The binder covered a largely hydrophobic surface of the Theileria coenzyme Q-binding protein COQ10 START domain-containing protein, where aromatic side chains on helices lay beside a tryptophan and leucines on loops. All structures and binding effects described here were computed from predicted complexes, and none was measured.

Target sequence: MYKGYNILKNIKLNTNILIYKKTKLVDLPIKIIYDTIIDIPNYHKFVPWCKESNWIDELNDDIKNYRKALLTINFLLLKESYISKVSFEPYNYIKAIAYDSKIFEKLDTNWNLKKTENGTIIDFSISYQFRNPFYQHLSNTFNNSITKTMLSQFIKECYQRYNSTLIS

Starting binder, an 88-residue miniprotein with four helices: NDDDLSDEEKDREVSEFQKMENSLTKHMAEFVEKGELELAYDLIGIPEEDQTEDEKKMFQDFAQMLKENLPPEAFQKFLAFVKEMRAQ

Co-folded model of the target and the binder:
């Protein structure tokens, strides 16, 4: 029996959901940005702490622009494969909600994209709550560095992909 | 365009976090190899007077590892967290 988990679970903590939001203008075409974010099978190559990533399709005739992915993460030795429920509209938004995660009580990401004359506006938000109070507390003390790192790696990948389209 | 930090400063901040996270992960893995990480989590909520001498030493080693790998402010918040957990 994992006694540390039982002790921490029994303690009534006021651990709020952690929320990070950022609006950023990126001088890249919206197609490059959207195609990078929806490219879940390649997340393991550039998304922080993601070790495996794949679409897992379930046929559902009543739902469109919706897929499920299986993601495997390792963050500070928390390892888990969990289902991400992904809804999207091309060149508009991508939304991902973690389902039945042993690590997270909540992990929601939202990307909203808008094409402008000067590039693409990205409205990024992430809301998360670890089930383990130690990790929730530790994450809070990092002053959003976790989510800043995630956003930074996505944007870096967008630029790398754009640069690849310029080289023949 | 109205960011408080330059692109170079943002890149450095991310790189320093990743280095800290990698170091912390490496040292936490040493506790896993000894079968001690779960015990360290358990001991967060257990007052020192209820710990064995071996448990006290292990938790001191764990706390020292956090001190060496976390920013000072984050480590102080960890100590306050332990105090709060043990007061319940």

## Candidate 1: D3E, D42L and A74G

In the starting binder, loop residue D3 formed salt bridges with target K22 and K24, D42 in helix 2 rested on target G4, and A74 in helix 4 grazed target T141. Substituting all three lowered predicted affinity, so the parent sequence stayed unchanged. E3 had no stable partner, G74 still grazed T141, L42 met target Y5, and binder L39, L43 and E55 reached target Y2. The lost salt bridges may have outweighed these gains, but no substitution was isolated.

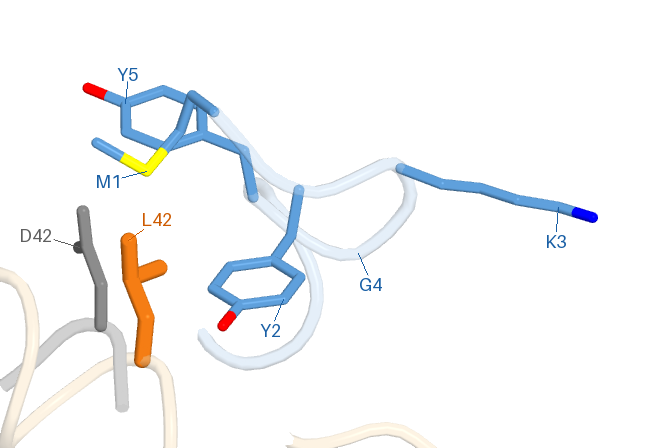
D42L, with the old side chain in gray, the new one in orange and target residues M1 to Y5 in blue. Dashes in these pictures mark polar contacts in a single prediction; the description keeps to bonds found in a majority of the models.

## Candidate 2: A29F

A29 in binder helix 1 sat against target L77. With phenylalanine there, computed binding went down sharply, and the substitution was dropped. The binder could no longer be placed reliably, perhaps because the ring needed more room than L77 allowed.

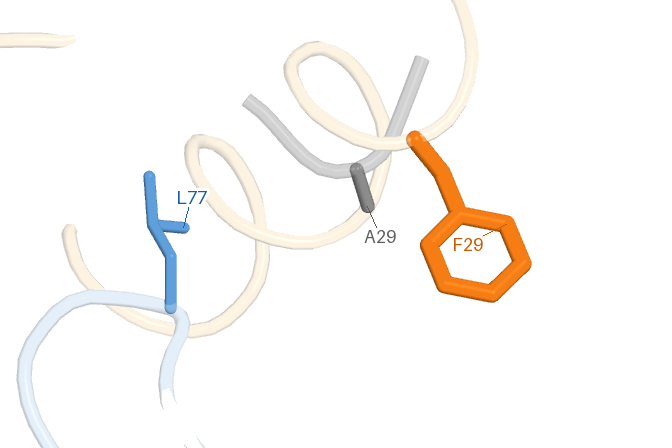
A29F beside target L77.

## Candidate 3: F17D

F17, also in helix 1, nestled among target W49, F142, S145 and I146. Aspartate was predicted to be strongly deleterious and was not kept. The binding geometry became uncertain, probably because a short, charged side chain could not fill this mostly nonpolar site.

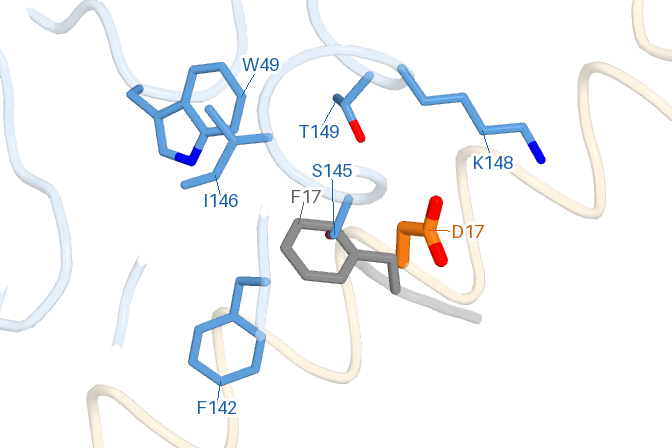
F17D with target residues including W49, F142, S145 and I146.

## Candidate 4: L70E

From a binder loop, L70 touched target L138 and F142. Glutamate made the modelled interaction much weaker, so leucine stayed. No dependable arrangement emerged, and the cost of stripping water from a carboxylate beside hydrophobic residues was a plausible cause.

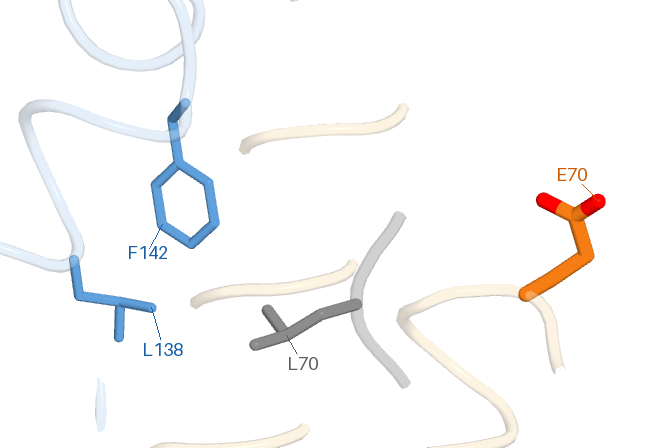
L70E, overlaid on the parent's pose, near target L138 and F142.

## Candidate 5: T25F

Binder T25 lay one helical turn from A29 and shared its partner, target L77. Predicted affinity was far lower with phenylalanine, which was discarded. The complex was too uncertain to assign contacts, though the parallel with A29F suggested little space around L77.

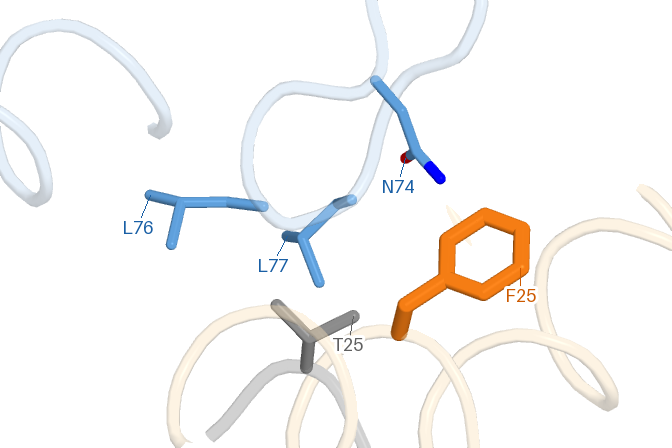
T25F near target N74, L76 and L77.

## Candidate 6: E21R

E21 in binder helix 1 hydrogen-bonded to target W49 and lay against W49, F75 and L76. Arginine sent computed binding steeply down and was rejected. No reliable binding mode remained; the longer, positively charged side chain may have fitted poorly among these residues.

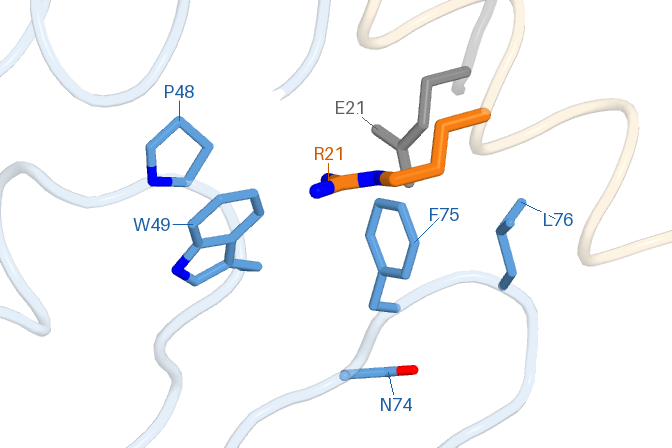
E21R with target residues including W49, F75 and L76.

## Candidate 7: A74L

Binder A74 made only glancing contact with target T141. Leucine was predicted to be highly deleterious, and alanine was retained. The binder's position became uncertain, possibly because the light contact marked a gap too narrow for a branched side chain.

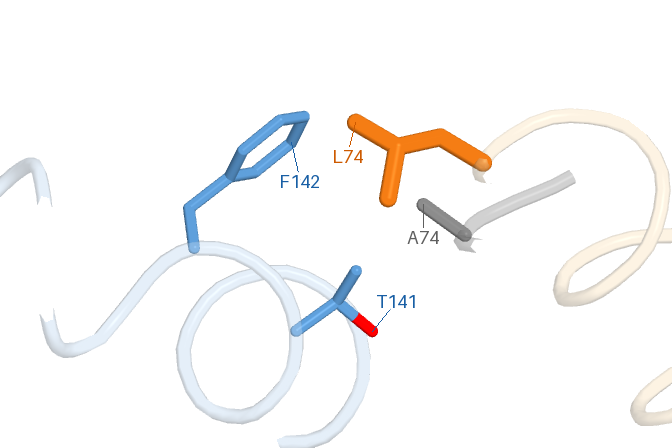
A74L beside target T141 and F142.

## Candidate 8: F17E

Glutamate replaced the binder ring that contacted target W49, F142, S145 and I146. The modelled interaction got far weaker, and F17 stayed. As with aspartate, no trustworthy complex resulted, suggesting that extra length could not make an acid suit this site.

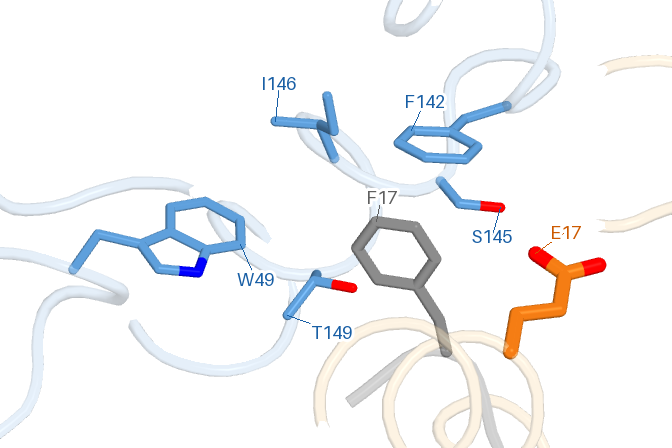
F17E, overlaid on the parent's pose, with target W49, F142, S145, I146 and T149.

## Candidate 9: D42K

This substitution reversed the charge of binder D42, which rested on target G4. Predicted affinity was higher, and D42K entered the parent sequence. K42 had no persistent target contact, and binder M85 lost its contacts with target L8 and I11, so the contacts did not explain the gain.

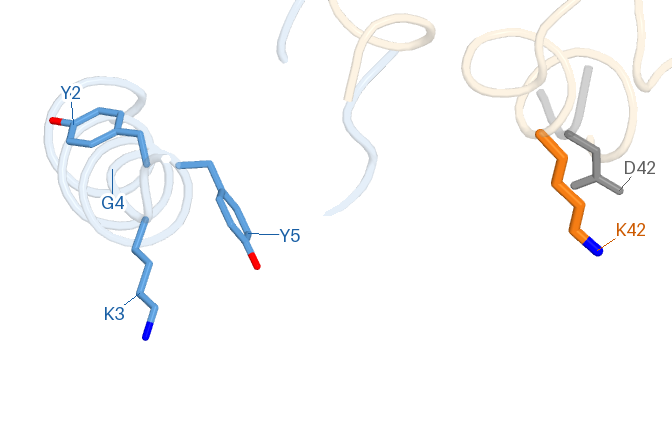
D42K near target Y2, K3, G4 and Y5.

## Candidate 10: V32K

V32 in binder helix 1 brushed target L77. Computed binding went up with lysine, which was carried forward alongside D42K. K32 touched L77 just as lightly, leaving the cause unclear. Both retained substitutions made the acidic binder less negative, which may have suited a lysine-rich target.

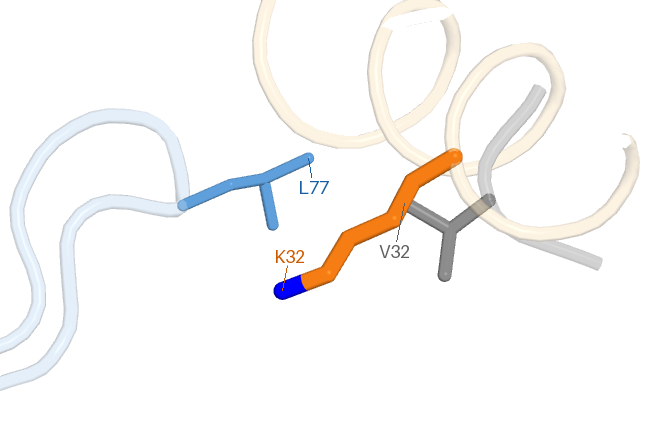
V32K beside target L77.

## Candidate 11: F81W

In the parent sequence, F81 of helix 4 now lay against target P133, F134 and H137. Tryptophan was predicted to be neutral and was not adopted. It kept the same partners, so the larger ring apparently fitted without adding anything useful.

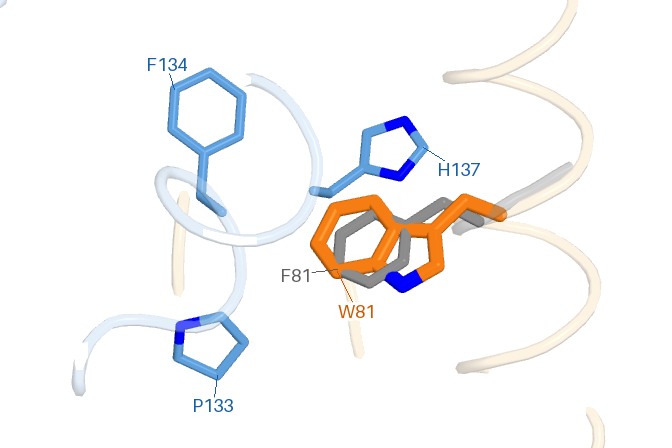
F81W with target P133, F134 and H137.

## Candidate 12: D54E

D54 in binder helix 3 had no lasting contact with the target. Glutamate left predicted affinity about the same, and aspartate remained. E54 also lacked a partner, consistent with a mild, charge-preserving change away from the interface.

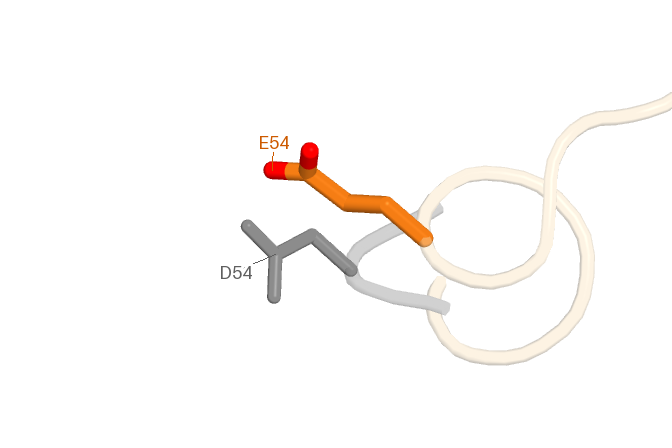
D54E, with no target residue close enough to be drawn.

## Candidate 13: Y41L

Y41 in binder helix 2 pressed against target F134 and Y135 and hydrogen-bonded to the latter. Computed binding held roughly level with leucine, and the parent sequence stood. L41 contacted only F134, suggesting that nonpolar contact there was enough and the hydrogen bond was dispensable.

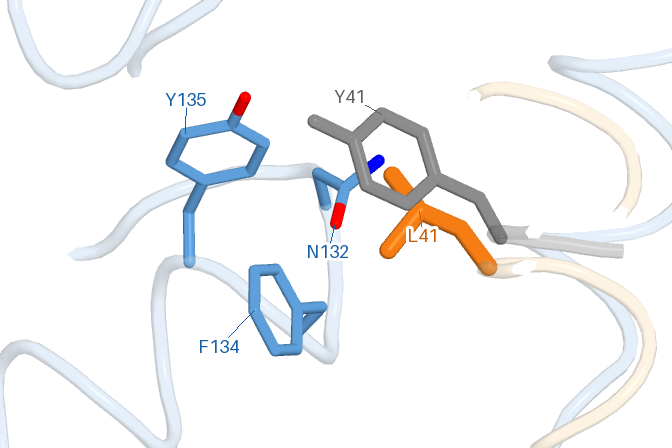
Y41L near target N132, F134 and Y135.

## Candidate 14: Q18H

Q18 in binder helix 1 just reached target T149. The modelled interaction was essentially unchanged by histidine, which was not retained. H18 made no consistent contact, so the original touch had probably contributed little.

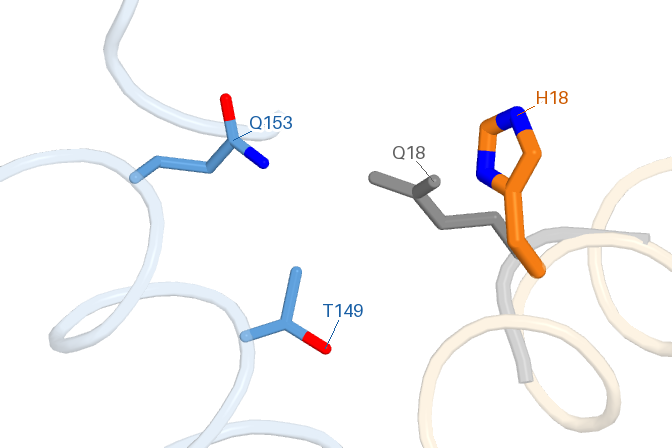
Q18H near target T149 and Q153.

## Candidate 15: K10L, E21M and Y41F

In binder helix 1, K10 sat near the like charge of target K24, while E21 contacted target W49 and L76 and hydrogen-bonded to W49. Binder Y41 lay against target F134 and Y135, hydrogen-bonding to Y135. Together, the substitutions were predicted to be beneficial, and all three joined the parent sequence.

L10 now leaned on target K148, and M21 on target F75 and L76. F41 kept both aromatic partners without the hydrogen bond, and binder M28 gained contact with target F134. Relief of charge repulsion and a better hydrophobic match were plausible reasons, but no single substitution could be credited.

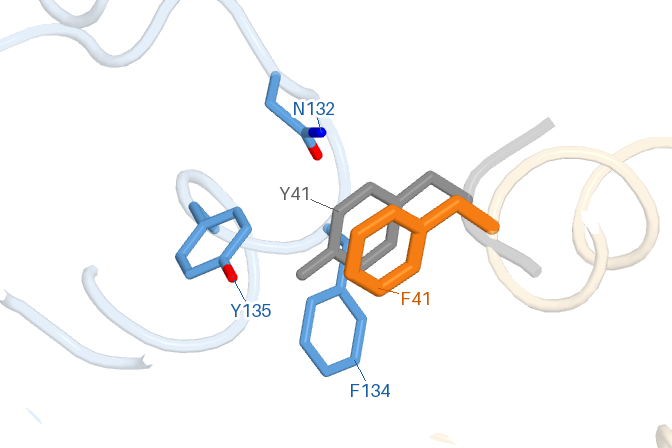
Y41F near target N132, F134 and Y135.

## Candidate 16: F81W

In the updated parent sequence, F81 still touched target P133, F134 and H137. Tryptophan again made no appreciable difference to predicted affinity and was left out. W81 kept those partners and binder T25 gained contact with target L76, but either ring seemed to serve equally well.

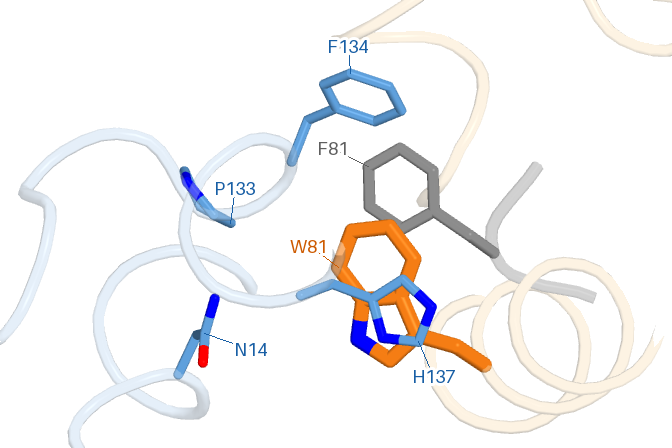
F81W with target N14, P133, F134 and H137.

## The resulting design

Candidate 15 was the best overall, carrying K10L, E21M, V32K, Y41F and D42K. Its modelled interface was confident, and its predicted affinity was far higher than that of the starting binder.

Final sequence: NDDDLSDEELDREVSEFQKMMNSLTKHMAEFKEKGELELAFKLIGIPEEDQTEDEKKMFQDFAQMLKENLPPEAFQKFLAFVKEMRAQ

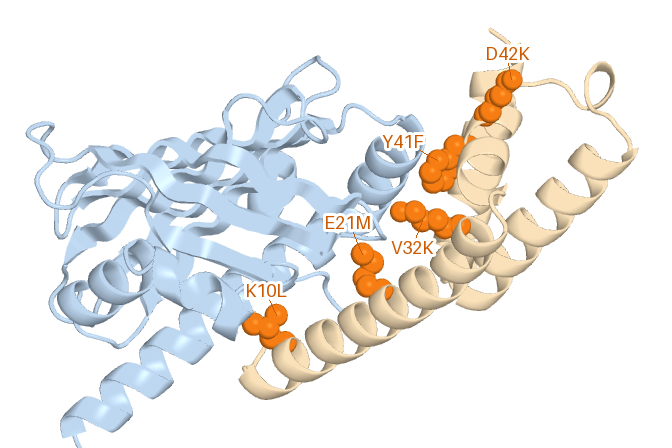
The final complex, with the target in pale blue, the binder in pale orange and side chains that differ from the start as orange spheres.

The predictions favored a hydrophobic binder face. F17 lay among target W49, F142, S145 and I146, while binder M20 and L70 also covered F142. Binder M21, L24 and M28 met target L76, and binder F41, I44, F62, L66, F78 and F81 surrounded target F134, although most of that last group went untested. Position 41 tolerated leucine as well as an aromatic ring, and position 81 accepted phenylalanine or tryptophan. Nonpolar residues at binder positions 10, 21 and 41 were favored as a set, and lysines at the peripheral positions 32 and 42 individually.

The predictions argued against acids at binder positions 17 and 70, and against arginine at 21. They also favored keeping small side chains at 25 and 29, facing target L77, and at 74, beside target T141 and F142, since added bulk at each sharply reduced computed binding.